An arginine stands out on one helix of the RNase III domain of Brucella abortus ribonuclease 3, a positive charge at the edge of a largely hydrophobic site. This domain is the target, and the binder is a nanobody. Every statement about binding here is a prediction drawn from a modelled interface, so structures and outcomes alike are computed, not measured.

Target sequence: ASILEERTGHRFLNLKRLERALTHSSVQAPARANYERLEFLGDRVLGLTVAEMLFEAFPEASEGELSVRLNALVNAETCAAIADEIGLADLIHTGSDIKSLNDKRLLNVRADVVEALIATIYLDGG

Starting nanobody: EVQLVESGGGLVQPGGSLRLSCAASGFTFYHGILYWVRQAPGKGLEWVSEIASNSGYIKYPDSVKGRFTISRDNAKNTLYLQMNSLRPEDTAVYYCAKLTLSYYLTLEFYRGQGTLVTVSS

Modelled complex:
């Protein structure tokens, strides 16, 4: 938690929620104990946040242009890059067979955890 | 460190062609939005090409449409701008730029040092 607080600049108020955000579905646990529900919420929070920034930054852009830019900025590759910047790979709790996943699936795990982390930050105060 | 290094600028006659390159280090071109922008002496920045990193979306302003072509080589982390039918008004410092999302959820705009293109007879 302290490493993540240092790298993100955020103090996490609910440590169980943070641990949930860092837990892959491959871990044998109740479904609400992994990041999937948080990822669902975080995806929407991220999308709204970036859409608002694009709306303000590009006041002359059409809806179609805004949508293309949103998709270029809010995707698995971008989220995985963010995960790498803050060192999330070492903090993600995964099950015993994670080594069998290819690099594409590991990218998706990193991206999903970022979205779950965003939800955790949002729920702390948003 | 994120670095963008432009090259390929120079002096060219009107009607001529140049190809600009932008080499990236510290990140990849797989995400974000890539740009070429230019700044003529005493003027503000003008966007001249846009390419979304994960799609075929490419856009040009009318001032360069049909004459400039943006492309990328993700394996080499390199962005290109092919400039044809150059005119004196294309004289400017050309910058490679990337718009991306930071971990603070802010839009970050990274720009290189620029490369000078002078179009003069």
């Amino acid at each position: 938690a302290s490493i993540l607080e240092e790298r993100t600049g955020h103090r996490f108020l609910n440590l169980k929620r943070l641990e949930r955000a860092l837990t892959h579905s491959s871990v044998q646990a109740p479904a609400r104990a992994n990041y999937e529900r948080l990822e669902f919420l975080g995806d929407r929070v991220l999308g709204l946040t970036v859409a608002e920034m694009l709306f303000e930054a590009f006041p002359e852009a059409s809806e179609g242009e805004l949508s293309v830019r949103l998709n270029a900025l809010v995707n698995a590759e971008t989220c995985a890059a963010i995960a790498d910047e803050i060192g999330l790979a070492d903090l993600i709790h995964t099950g015993s067979d994670i080594k069998s996943l290819n690099d594409k699936r590991l990218l998706n795990v990193r991206a999903d955890v970022v979205e779950a982390l965003i939800a955790t930050i949002y729920l702390d105060g948003g | 460190e994120v670095q963008l290094v432009e090259s390929g600028g120079g002096l060219v006659q009107p009607g001529g062609s140049l190809r600009l390159s932008c080499a990236a280090s510290g990140f990849t071109f797989y995400h974000g939005i890539l740009y070429w922008v230019r700044q003529a002496p005493g003027k503000g920045l003008e966007w001249v090409s846009e390419i979304a990193s994960n799609s075929g979306y490419i856009k040009y302003p009318d001032s360069v449409k049909g004459r400039f072509t943006i492309s990328r080589d993700n394996a080499k982390n390199t962005l290109y701008l092919q400039m044809n039918s150059l005119r004196p008004e294309d004289t400017a410092v050309y910058y490679c730029a990337k718009l991306t999302l930071s971990y603070y959820l802010t839009l970050e705009f990274y720009r290189g040092q620029g490369t000078l293109v002078t179009v003069s007879s």

Numbering runs sequentially along each chain, without an antibody scheme. The arginine is target R69, which forms a salt bridge with nanobody E50 in CDR2; nearby, nanobody K59 pairs with target E65. In CDR1, G32 makes a backbone-to-backbone hydrogen bond with target A72, while CDR3 lays leucines across the hydrophobic surface. Each trial makes replacements in the reference, the best nanobody so far.

Trial 1 makes H31→L and L107→Y, and predicted binding is about unchanged. In the reference, H31 lies against target E77, T78 and A81, and L107 against target M53. The variant cannot be placed reliably, so its contacts are unknown, and neither replacement is kept.

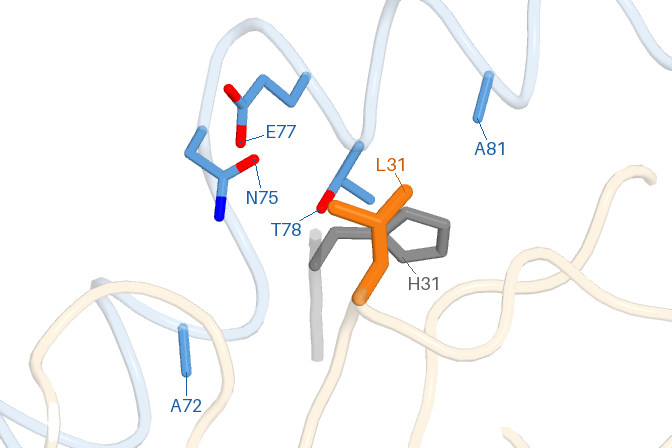
H31→L beside target E77, T78 and A81, with the old side chain gray, the new one orange and target residues blue. Here and below, any dashes link polar atoms that lie close in one sampled model; only those that persist from model to model count as bonds in the text.

Trial 2 pairs H31→Y with L101→I, and the modelled interaction holds level. Tyrosine covers the same target residues as histidine. In CDR3, isoleucine keeps target V50 and trades target I82 for T78. Elsewhere, nanobody Y57 gains a hydrogen bond to target R69, while nanobody I33 and L99 lose some packing. These shifts may cancel, and the reference stays.

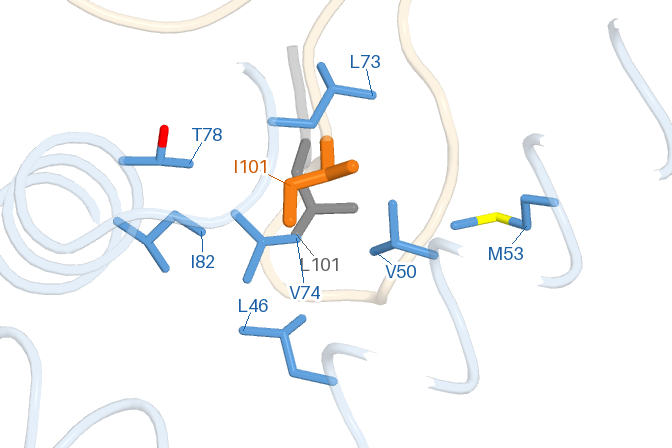
L101→I among target V50, L73, T78 and I82.

Trial 3, G32→F with T100→V, gives a predicted loss. G32 sits close enough to bond with the backbone of target A72, whereas T100 only grazes target L73. A phenyl ring could crowd that close approach, but the new geometry is uncertain and either replacement may contribute.

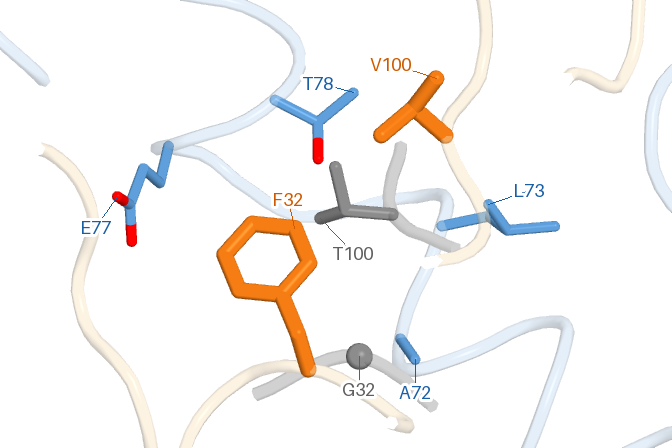
G32→F and T100→V near target A72, L73, E77 and T78, with the old binder laid onto the new pose.

In trial 4, G32→Y, L101→M and L107→M make the modelled interaction weaker. The leucines had packed against target V50, I82 and M53, and no dependable arrangement emerges for the more flexible methionines. Another loss involving a ring at nanobody position 32 suggests limited room there, without isolating the cause.

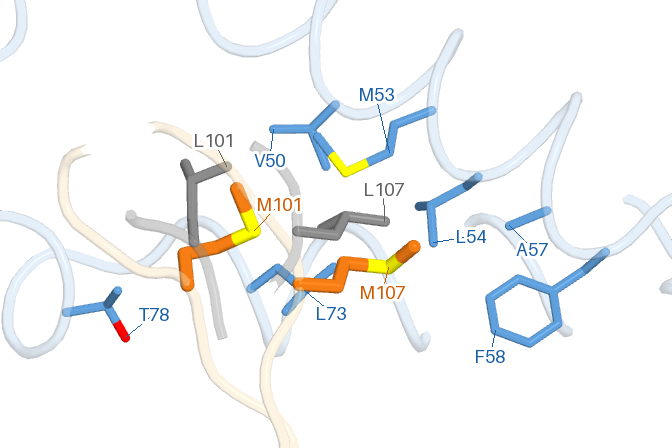
L101→M and L107→M near target V50, M53, L54 and L73.

Trial 5 combines I33→T, S102→D and T106→R for a predicted loss. I33 had rested on target R69, A72 and L73, while the other two residues only brushed target I82 and M53. Shrinking a hydrophobic contact and putting charges beside nonpolar surface are both plausible costs, though the model is too uncertain to show either.

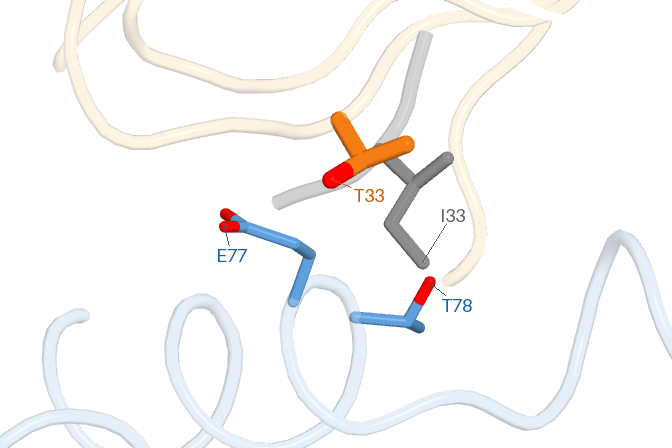
I33→T with target E77 and T78, the old binder superimposed on the new pose.

Trial 6 makes H31→Y, L101→I and Y104→R, and the modelled interaction gets stronger. Y31 retains target E77, T78 and A81, and I101 meets target V50 and L73. Only Y104→R separates this variant from trial 2, so it appears to tip the balance in this background. The contacts do not explain why: the tyrosine hardly reached target T8, and the arginine has no lasting partner. All three replacements enter the reference.

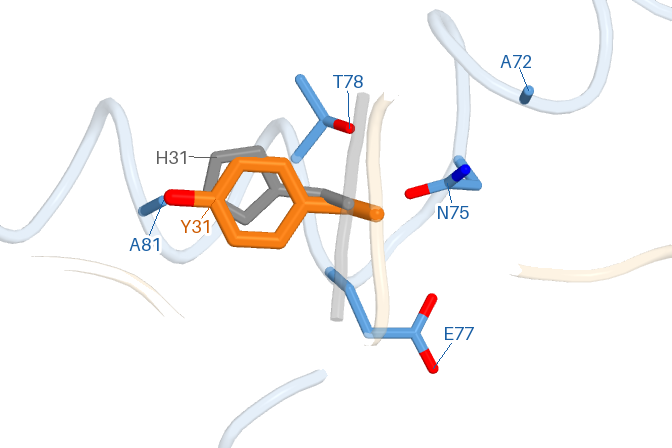
H31→Y beside target E77, T78 and A81.

With Y31→D, Y103→V and T106→H, trial 7 returns a predicted loss. Y31 had covered the patch around target E77, Y103 had packed against target I86, and T106 was peripheral. Without a trustworthy new structure, the inference is that aspartate may repel target E77 and valine may fall short of target I86.

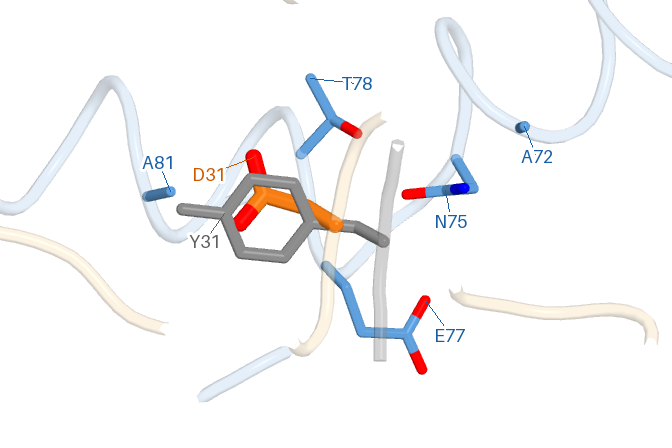
Y31→D near target N75, E77, T78 and A81.

Trial 8 introduces I101→W, Y103→K and L105→W, and the modelled interaction becomes much weaker. The old side chains all touched hydrophobic target residues: V50 and L73, I86, and I118, respectively. The new placement is unresolved, but two bulky indoles and a charge may be more than this surface accommodates.

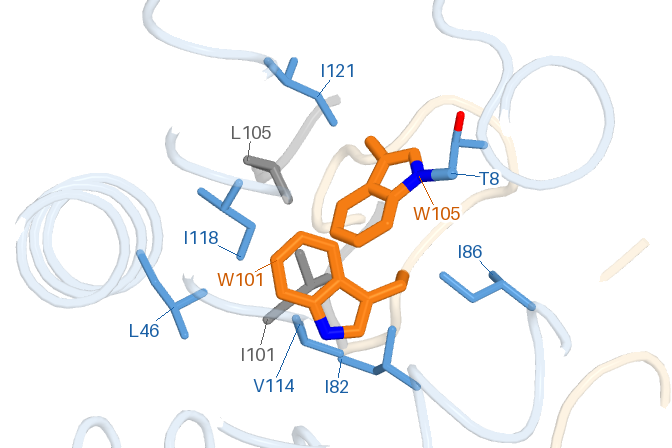
L105→W and I101→W near target L46, I82, I86 and I118, with the old binder laid onto the new pose.

Trial 9, I33→T with Y103→F, brings a large predicted loss. I33 had packed against target R69, A72 and L73, and Y103 against target I86; their successors cannot be located with confidence. Both variants carrying T33 fare poorly, which casts suspicion on the smaller, polar side chain, although it is not tested alone.

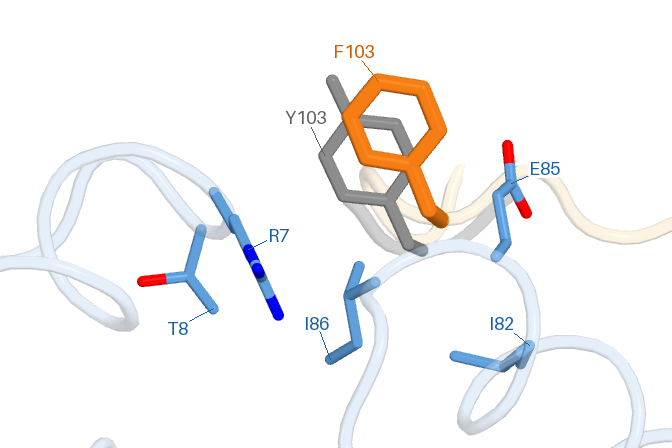
Y103→F near target T8, I82, E85 and I86.

In trial 10, L99→E, S102→W and L107→S weaken the modelled interaction sharply. L99 had lain against target F58 and L73, L107 against target M53, and S102 just within reach of target I82. The new contacts are uncertain. Exchanging leucines for charged or polar groups probably sacrifices hydrophobic burial, and tryptophan may add crowding.

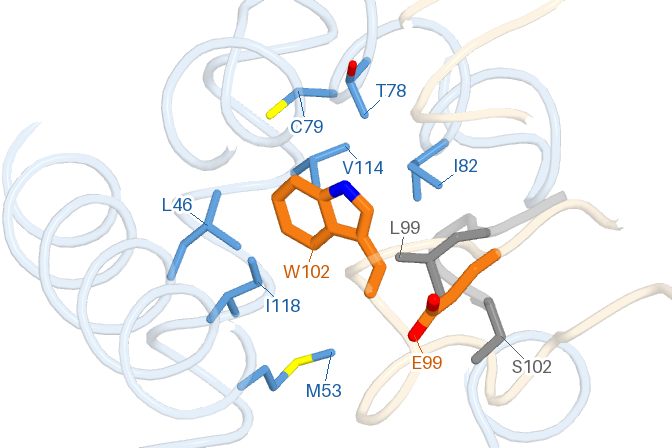
S102→W and L99→E near target L46, M53, T78 and I82, the old binder overlaid on the new pose.

Trial 11 makes F29→L, Y30→S and Y103→F, and the result is a predicted gain. Nanobody position 29 remains without a steady partner, and position 30 still only skims target E77. F103 keeps target I86 and adds T8, I82 and I121, while nanobody L105 shifts from target I118 to T49. Losing the hydroxyl plausibly lets the ring settle among nonpolar side chains, though the CDR1 replacements may share the credit. The result also points further toward I33→T as the problem in trial 9. This variant becomes the reference.

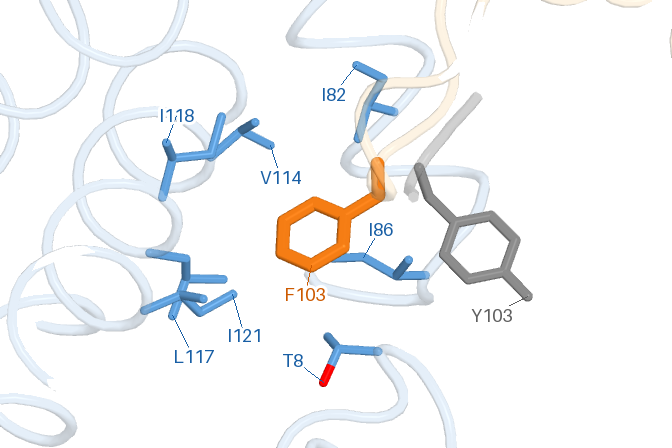
Y103→F among target T8, I82, I86 and I121.

Trial 12 tries S30→Y, I33→Y and F103→Y, and the modelled interaction gets weaker. Y30 finds no stable contact. Y33 hydrogen-bonds to target R69 but leaves target L73, and the bond between nanobody G32 and target A72 disappears, as does nanobody Y31's packing against target E77 and T78. Y103 gains a backbone hydrogen bond with target E85 but packs only against target I86. The new polar contacts apparently do not repay the disturbance to both loops.

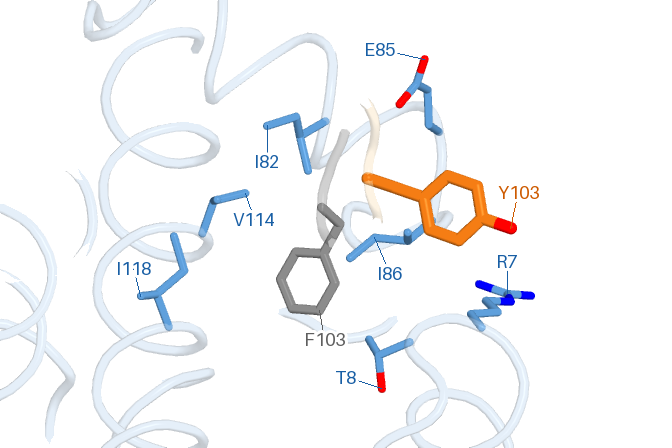
F103→Y near target T8, I82, E85 and I86.

Trial 13, N54→G with S102→N, leaves predicted binding essentially the same. Glycine gives up the asparagine's packing against target N71 and A72, and N102, like the serine, scarcely meets target I82. Neither original side chain seems to contribute much, and the reference stands.

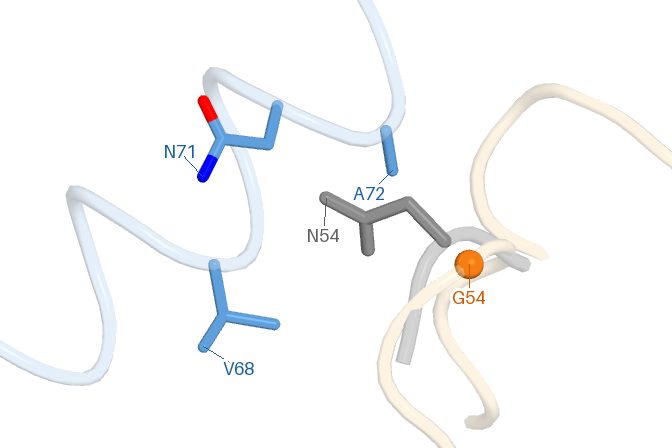
N54→G beside target V68, N71 and A72.

Trial 14 restores starting residues through S30→Y, Y31→H and I101→L, at a predicted loss. Y30 now leans on target E77, H31 keeps the tyrosine's partners and hydrogen-bonds to target T78, and L101 exchanges target T78 for L46. Nanobody N54 loses its packing, but that also happened without penalty in trial 13. The contacts offer no clear explanation.

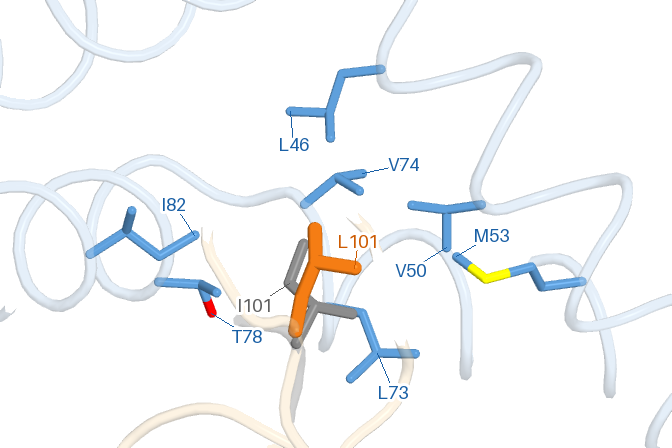
I101→L among target L46, V50, T78 and I82.

In trial 15, Y35→N, L105→F and L107→W produce no appreciable predicted change. F105 spreads from target T49 onto L46, V50, M53 and I118, and W107 from target M53 onto L54, A57 and L73. Meanwhile, N35 loses a faint touch on target F58, nanobody N54 and I101 shed packing, and nanobody E108 approaches the like-charged target E85. Such costs may offset the wider coverage, and the replacements are not kept.

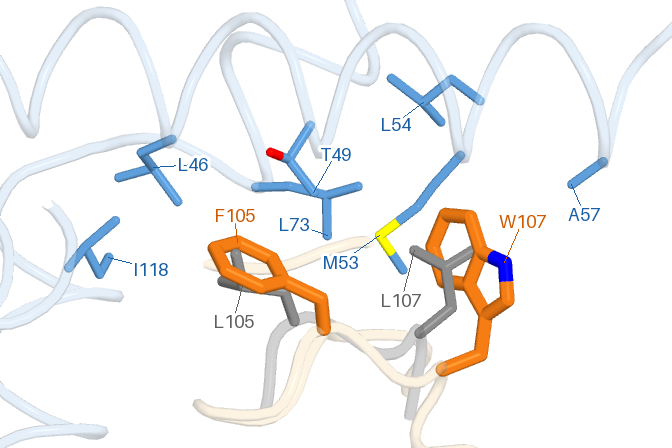
L105→F and L107→W against target T49, M53, L54, A57 and I118.

Trial 16 pairs N54→L with L107→F, and the modelled interaction strengthens. The new leucine keeps target N71 and trades target A72 for N75. F107 extends from target M53 onto L54 and A57, a nonpolar patch well suited to a phenyl ring. Nanobody S55 also picks up target V68, although nanobody I101 leaves target V50 and nanobody E108 again nears target E85. Better hydrophobic packing is a likely reason, but the two replacements cannot be separated. Both are carried forward.

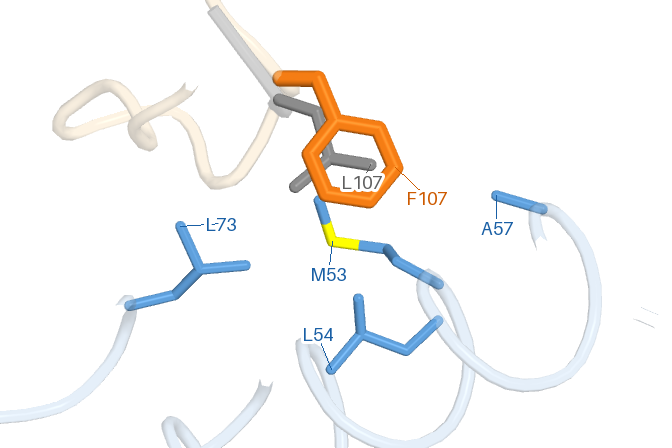
L107→F against target M53, L54, A57 and L73.

Trial 17 makes Y31→I and S53→V, and a predicted loss follows. Isoleucine holds target E77 but loses T78 and A81, and valine lacks the serine's slight contact with target A72. The hydrogen bonds from nanobody S30 to target E77 and from nanobody G32 to target A72 also vanish, suggesting that the ring helps seat CDR1. The reference is unchanged.

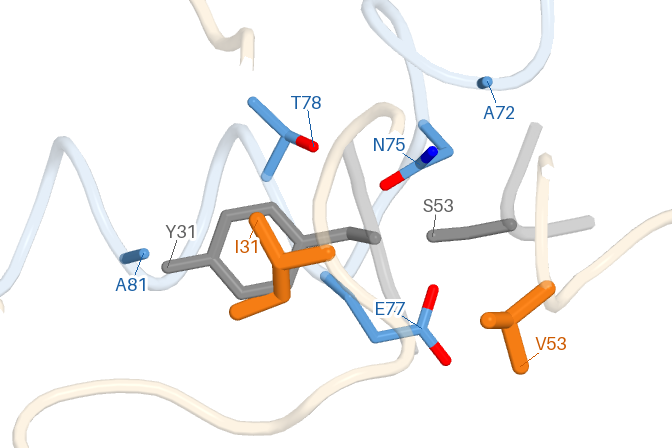
Y31→I and S53→V near target A72, E77, T78 and A81.

The best design is the one from trial 16, carrying F29→L, Y30→S, H31→Y, N54→L, L101→I, Y103→F, Y104→R and L107→F. It shows a large predicted gain over the start, and its interface is modelled with moderate confidence.

Final nanobody: EVQLVESGGGLVQPGGSLRLSCAASGFTLSYGILYWVRQAPGKGLEWVSEIASLSGYIKYPDSVKGRFTISRDNAKNTLYLQMNSLRPEDTAVYYCAKLTISFRLTFEFYRGQGTLVTVSS

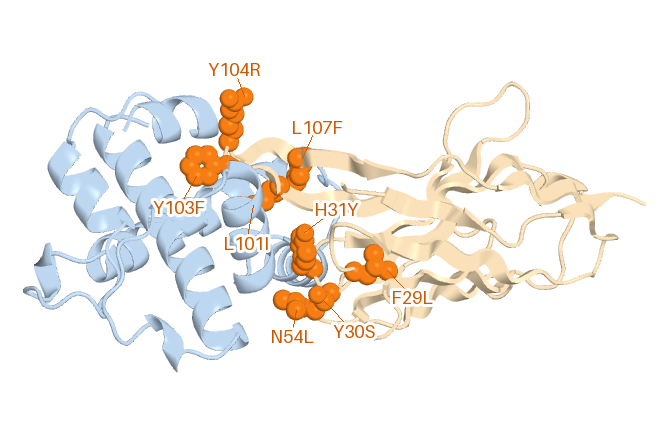
The whole final complex, with the target pale blue, the binder pale orange and side chains that differ from the start as orange spheres.

Against this target, the predictions favor a hydrophobic CDR3 face: I101 on target T78 and I82, F103 among target T8, I82, I86, L117 and I121, L105 on target L46 and T49, and F107 on target M53, L54 and A57. They also prefer arginine to tyrosine at nanobody position 104, for no visible structural reason. In CDR1 they favor S30 bonded to target E77, a tyrosine ring at 31 over target E77, T78 and A81, glycine at 32 against the backbone of target A72, and isoleucine at 33 on target R69 and L73. In CDR2, the favored design sets a leucine against target N71 and N75 and retains E50, Y57 and K59 as polar partners for target R69 and E65, though no trial varies those three.

The predictions disfavor combinations that put a ring at nanobody position 32, threonine or tyrosine at 33, aspartate or isoleucine at 31, or charges on the packing face of CDR3. These warnings all come from grouped replacements. Extra bulk or a new hydrogen bond does not ensure a predicted gain, especially when existing contacts are lost along the way.